Substitutions in a minibinder against a bacterial TPM domain-containing protein

Target: MGVILTFLVLSATPTDWDVARDALREMFQGFNGLDSVKSVVIYDTRYSSDDAGYLVRSELSHVLEDKGIAVYFAAPLGSEPETEVRYLVNEMRVVHKKSYRQLLLGRKMIERWVQADIEITVLRDNMVVSQKRLTTEKKSTFPESDLDLVRSPFTQEYYSSSSAGSLWEPLIVTAVVGALIYLFYSPKSQ

Starting minibinder: SRTAKIERQIFDTKFELIKTRFNIKQIEKNPDRGEPKFQEALARRRAEEARLEAELAELEAQLQ

Co-folded model of the target and the binder:
């Protein structure tokens, strides 16, 4: 009997695409500005595309279709649909900070934070009937050795100039994230 | 409508291709890509790329 590899069956580390997708999906599932709507056309407010914008459009469309709403990306044939959904991506990023070794001989882990801030405007007959700013922040970790398996185009890597083992990097990253959340949730934040 | 559903599936498939191709490029840039975990990930992602390309071709044929 030879058991050379008796270790766990390891699942693949979620990519930054995967964690961003999941955070957006959860955030959009809470959006209820389209009750009783049968179909929509979705537009990017900036009429430009980048990888984050494609992800937001993809996940918004998925959630609306799960709710039974027909989703179009262009007004077909001039008469459908009666409702337009426009989105503006204020923020869509995955922030990495270099983590510490777990215990004495643990592997280095990276802590990552998904940050999204999406403004959704619903129009009917060219009139705004709903406008909401949706935000989310989600934390997860992964081994540093997996970094090139997980990166996305909207990944931001935070690096400290301090020596290894410094505890200030986690505090600084937390303060920056907290400040951004506060600014976005404050009614008069600018 | 069925055309709108097919066009939505084409969009989703193209976007998955963008993601898969980006992730392949990240592995190809890694100097340690010869290690088993990177080679396994690369094989999986290239198989996924091929599957998505075939799915896209099938969907585009349905519009014609």
């Amino acid at each position: 009997m030879g058991v050379i590899l008796t270790f766990l069956v390891l699942s693949a580390t979620p990519t930054d695409w995967d964690v961003a997708r999941d955070a957006l999906r959860e955030m959009f599932q809470g959006f209820n500005g389209l009750d009783s709507v049968k179909s929509v056309v979705i537009y990017d407010t900036r009429y430009s595309s980048d990888d984050a914008g494609y992800l937001v459009r993809s996940e918004l469309s998925h959630v609306l279709e799960d709710k039974g709403i027909a989703v179009y990306f262009a007004a077909p044939l001039g008469s459908e649909p009666e409702t337009e959904v426009r989105y503006l991506v204020n923020e869509m990023r995955v922030v990495h900070k270099k983590s510490y070794r777990q215990l004495l001989l643990g592997r280095k882990m990276i802590e990552r934070w998904v940050q999204a801030d999406i403004e959704i405007t619903v129009l009917r007959d060219n009139m705004v009937v709903s406008q909401k700013r949706l935000t989310t922040e989600k934390k997860s970790t992964f081994p540093e050795s997996d970094l090139d398996l997980v990166r996305s185009p909207f990944t931001q890597e935070y690096y400290s100039s301090s020596s290894a083992g410094s505890l200030w990097e986690p505090l600084i990253v937390t303060a920056v994230v907290g400040a951004l959340i506060y600014l976005f949730y404050s009614p008069k934040s600018q | 409508s069925r055309t709108a559903k097919i066009e939505r599936q084409i969009f989703d498939t193209k976007f998955e291709l963008i993601k898969t191709r980006f992730n392949i490029k990240q592995i190809e840039k890694n100097p340690d890509r010869g290690e088993p975990k990177f080679q396994e990930a690369l094989a999986r992602r290239r198989a996924e790329e091929a599957r998505l390309e075939a799915e896209l071709a099938e969907l585009e044929a349905q519009l014609q």

All structures and binding effects here are computed, and experiments would be needed to confirm them.

1. The starting design serves as parent until a mutant improves on it. This mutant combines K to P at position 19, Q to N at position 26 and N to H at position 30. The original side chains touch target W17, R151 and D148, respectively. The combination is predicted to diminish binding sharply, and no reliable bound structure emerges. Proline may disrupt the first helix, but the individual effects cannot be separated.

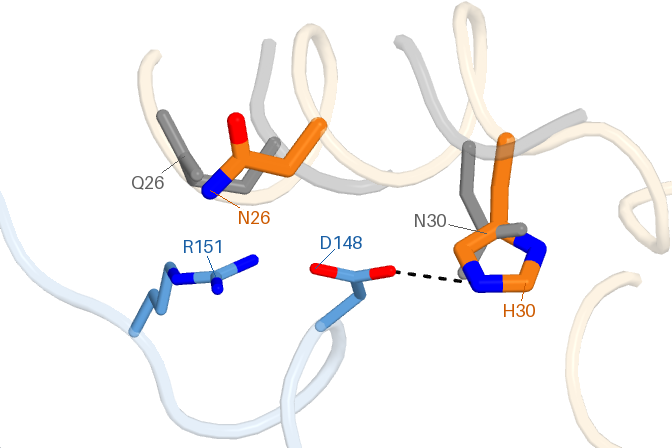
N30H and Q26N near target D148 and R151, with old side chains gray, new ones orange and target residues blue. These views use one predicted model apiece and draw its polar contacts as dashes; the discussion ignores those that don't recur across predictions.

2. Next come R to Y at position 8, I to S at position 27 and A to R at position 41. Binder R8 forms a salt bridge with target E65 and rests against S61 and F73, while I27 contacts target L149 and A41 just grazes it. The mutant is a much poorer predicted binder, with uncertain placement. Losing the charge pair or disturbing the nonpolar surroundings of L149 could each contribute.

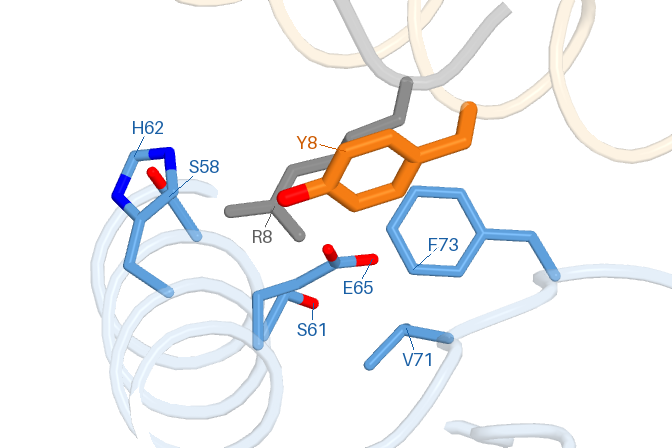
R8Y with target S61, E65 and F73.

3. The substitution is K to E at position 37, in the second helix. The lysine hydrogen-bonds to target S145 and forms a salt bridge with D146. The modelled interaction gets far weaker. No convincing complex remains, probably because attraction to D146 becomes repulsion.

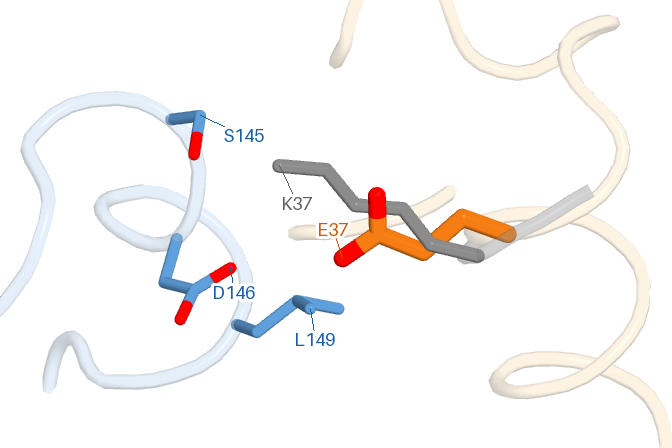
K37E beside target S145 and D146.

4. This mutant has F to R at position 22, where the ring lies against target W17, S152 and P153. The change is predicted to be strongly deleterious. The binding mode becomes uncertain, and a flexible, charged chain is presumably ill suited to a site between tryptophan and proline rings.

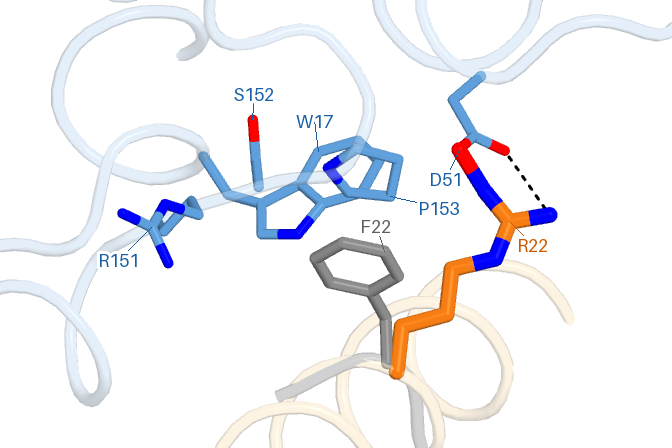
F22R among target W17, S152 and P153.

5. With K to Y at position 37, the lysine that engages target S145 and D146 is again replaced. The mutant is a poorer predicted binder. Tyrosine hydrogen-bonds to D146 and touches L149, but the salt bridge and S145 contacts go, as does binder N23's hydrogen bond to target W17. The series suggests that positive charge suits this position best, a neutral donor less well and negative charge least.

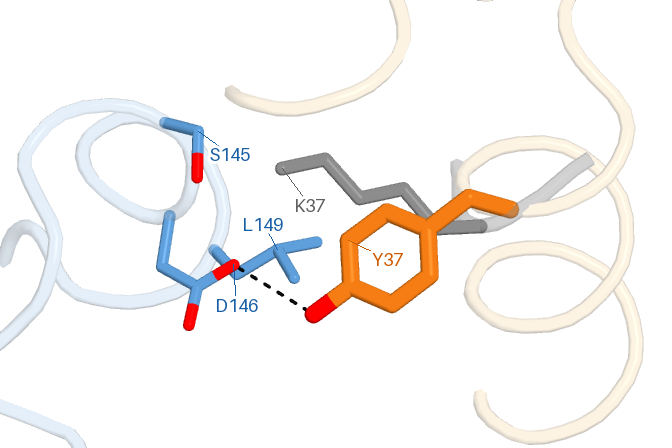
K37Y with target S145, D146 and L149.

6. Next door, F to W at position 38 enlarges a ring that sits against target L149. This is predicted to diminish binding greatly. Tryptophan reaches both D148 and L149, but the binder shifts, losing hydrogen bonds from its N23, K37 and R45 to target W17, S145 and the L149 backbone. The larger ring seems to fit only at its neighbours' expense.

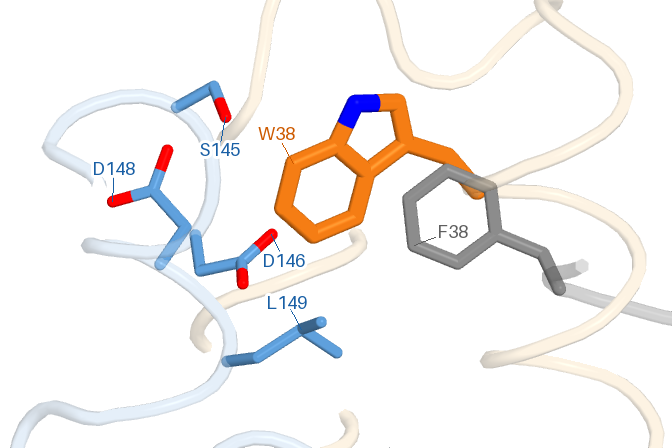
F38W near target D148 and L149.

7. Here R to Y at position 8 joins F to R at position 15 and R to V at position 45. In the parent, R8 pairs with target E65, F15 nestles among target W17, Y54, L55 and S58, and R45 hydrogen-bonds to the target's L149 backbone. The modelled interaction gets much weaker, leaving no trustworthy arrangement. Putting charge in a largely hydrophobic pocket is a plausible cause, though either arginine's removal could also matter.

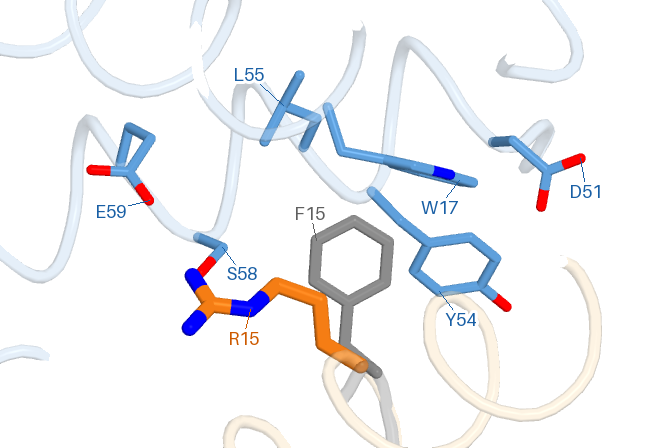
F15R, laid onto the parent's pose, with target W17, Y54, L55 and S58.

8. The substitution F to I at position 11 replaces a ring contacting target Y54, R57 and F73. It is predicted to be highly deleterious. Isoleucine keeps only F73, and binder N23 and R45 lose their hydrogen bonds to the target. A short, branched side chain apparently cannot span this site as a flat ring does.

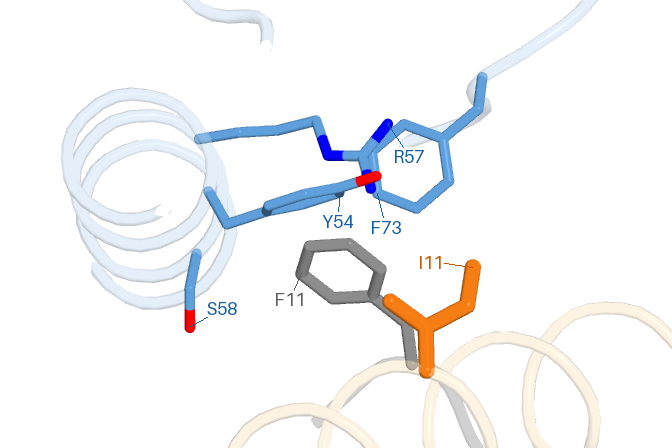
F11I with target Y54, R57 and F73.

9. This mutant carries K to M at position 19, where lysine lies along target W17. The modelled interaction gets weaker. Methionine keeps W17 and adds target D51 and P153, while binder N23 loses its hydrogen bond to W17. With gains and losses elsewhere too, the contacts offer no clear explanation.

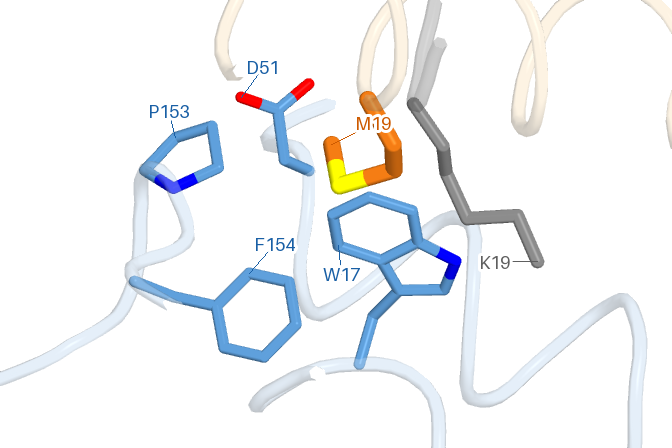
K19M with target W17, D51 and P153.

10. Further along the first helix is Q to I at position 26. The glutamine leans against target R151. The substitution is predicted to diminish binding. Isoleucine touches target D148, R151 and W168, but binder F15 loses contact with target W17. A branched hydrophobe may be a poor match for these charged neighbours.

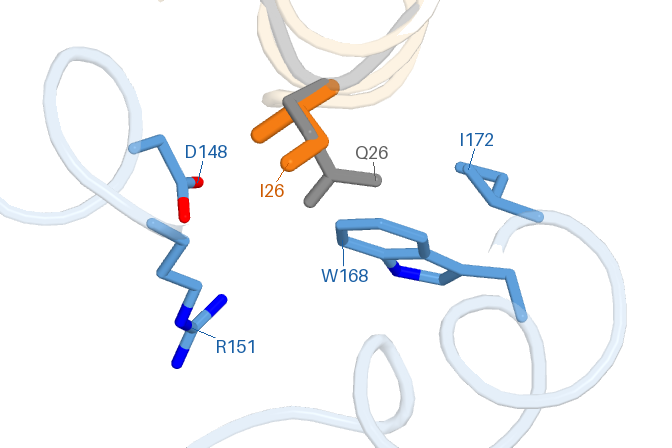
Q26I near target D148, R151 and W168, with the parent laid onto the mutant's pose.

11. The substitution A to W at position 41 replaces a methyl group that only brushes target L149. The result is a far poorer predicted binder, with no dependable placement. There is probably too little room for an indole ring.

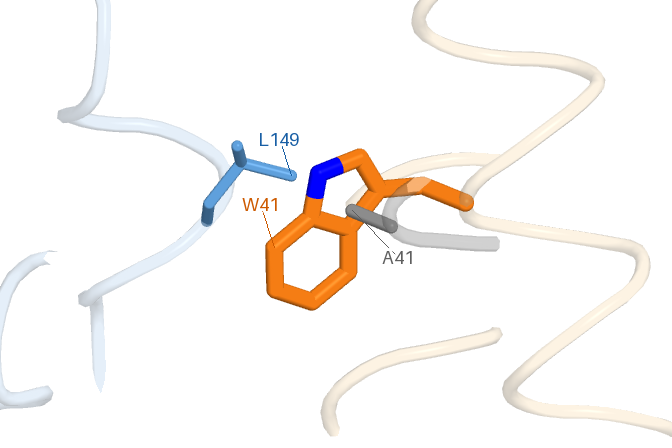
A41W beside target L149.

12. With Q to S at position 26, the side chain next to target R151 becomes shorter. This is predicted to be deleterious. Serine hydrogen-bonds to the target's D148 backbone but gives up R151, and binder N23's bond to target W17 disappears. The new hydrogen bond apparently does not compensate.

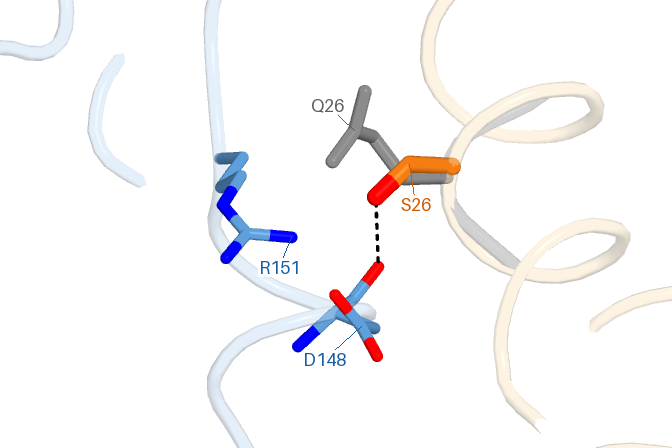
Q26S near target D148 and R151, with the parent laid onto the mutant's pose.

13. Another replacement for that R151 contact is Q to H at position 26. The modelled interaction gets much weaker. Histidine still touches R151, yet binder N23 and R45 lose their hydrogen bonds to the target. Every single substitution here costs a contact elsewhere, so glutamine may simply accommodate the overall fit best.

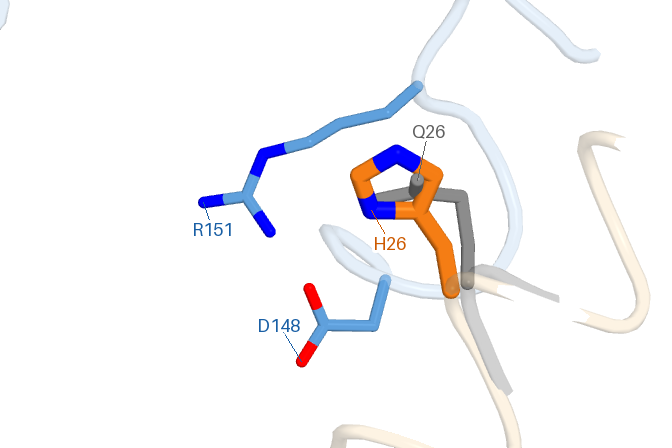
Q26H with target D148 and R151.

14. This mutant has N to L at position 23, removing the amide that hydrogen-bonds to target W17. It is predicted to boost binding and becomes the parent. Leucine lies against target T15 and W17, and covering their nonpolar surfaces is plausibly worth more than the hydrogen bond. That also cautions against blaming earlier results on this bond alone.

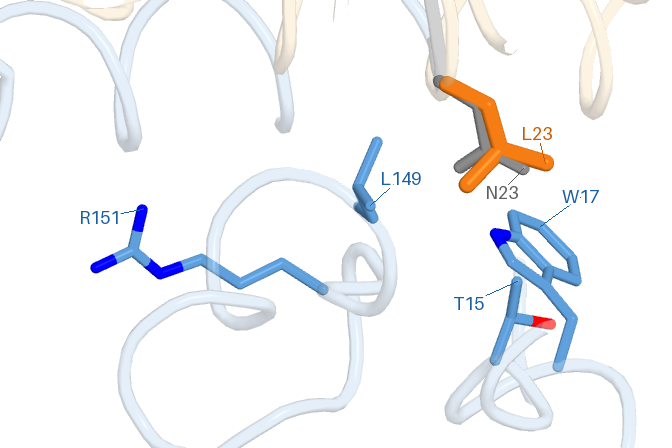
N23L with target T15 and W17, with the earlier binder laid onto the mutant's pose.

15. Next is K to M at position 29, where lysine makes no lasting contact with the target. The change is predicted to be neutral, so the parent stays. Methionine finds no steady partner either, which likely explains the indifference.

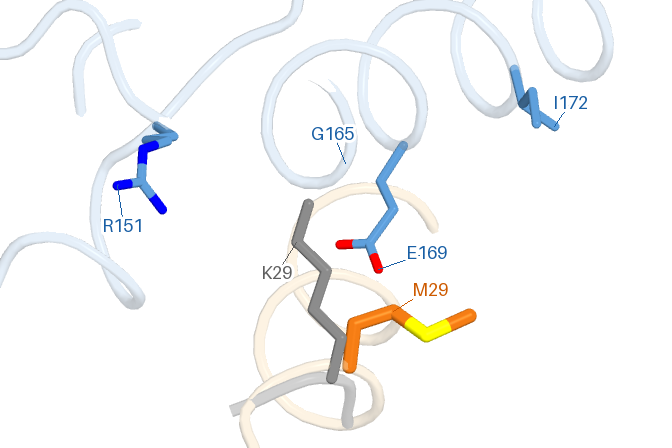
K29M with target R151, E169 and I172.

16. The substitution F to L at position 15 alters the residue seated among target W17, Y54, L55 and S58. The mutant is a better predicted binder and takes over as parent, retaining L23. Leucine keeps the three hydrophobic partners, while target S58 now hydrogen-bonds to binder D12. The smaller side chain may fill the pocket adequately while letting that polar pair meet.

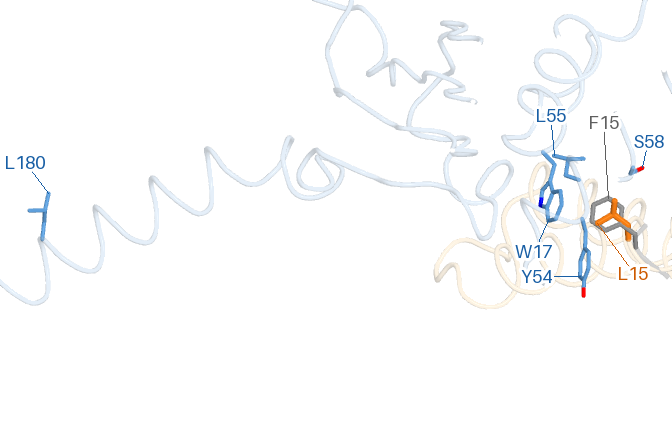
F15L among target W17, Y54, L55 and S58.

17. With Y in place of F, the substitution F to Y at position 11 adds a hydroxyl to the ring now touching target Y54, R57, S58 and F73. The modelled interaction is essentially unchanged, and the parent keeps F11. Tyrosine preserves these contacts and adds hydrogen bonding with Y54. Set against the isoleucine result, this suggests that the aromatic ring is what matters.

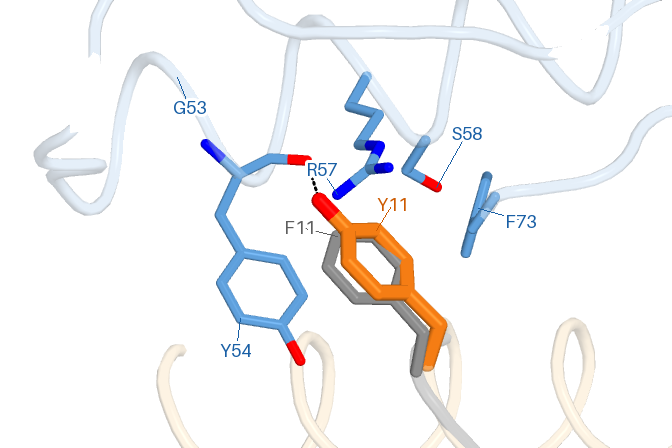
F11Y with target Y54, R57, S58 and F73.

18. This mutant combines I to R at position 18, F to W at position 22 and N to S at position 30. In the parent, I18 hardly reaches target D51, F22 contacts target R151, S152 and P153, and N30 hydrogen-bonds to target D148. Together the substitutions are predicted to be beneficial, and all are kept. Binder R18 forms a salt bridge with D51 and lies against target Y54, W22 hydrogen-bonds to the R151 backbone while keeping S152 and P153, and S30 maintains a bond to D148. Binder E16 also pairs with target R21, although Q26 loses R151. The added polar interactions plausibly help, but no single substitution can take the credit.

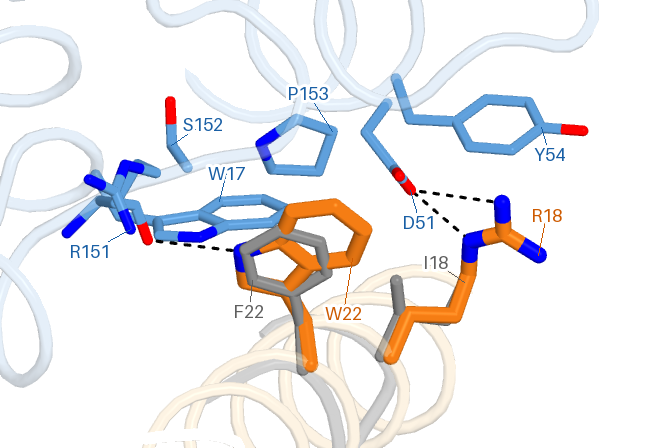
F22W and I18R with target D51, Y54, R151, S152 and P153.

The best design carries L15, R18, W22, L23 and S30. It is a far better predicted binder than the starting design, with a confidently modelled interface.

Final minibinder: SRTAKIERQIFDTKLELRKTRWLIKQIEKSPDRGEPKFQEALARRRAEEARLEAELAELEAQLQ

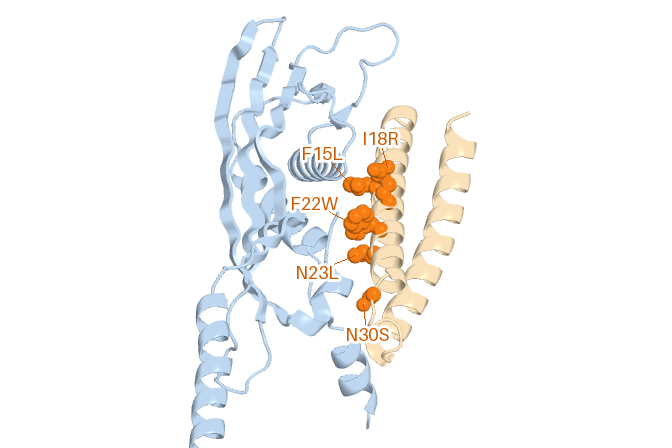
The final complex, with the target pale blue, the binder pale orange and side chains that differ from the start as orange spheres.

For this target, the predictions favor a largely hydrophobic face on the binder's first helix: F or Y at 11 against target Y54, R57 and F73, leucine at 15 among target W17, Y54 and L55, an aromatic ring at 22 by target P153, and leucine at 23 by target T15. Around target L149, they favor keeping binder F38 and a small residue at 41.

Positive side chains suit the target's acidic residues, most clearly binder K37 with D146. Binder R8 with target E65 and R18 with target D51 fit that pattern, although neither is tested alone. Binder K19 and Q26 are preferred over the replacements tried, while position 29 tolerates methionine. The predictions argue against negative charge at 37, arginine at 22, isoleucine at 11 and tryptophan at 38 or 41, and they show that a side chain can touch more of the target yet fit worse overall.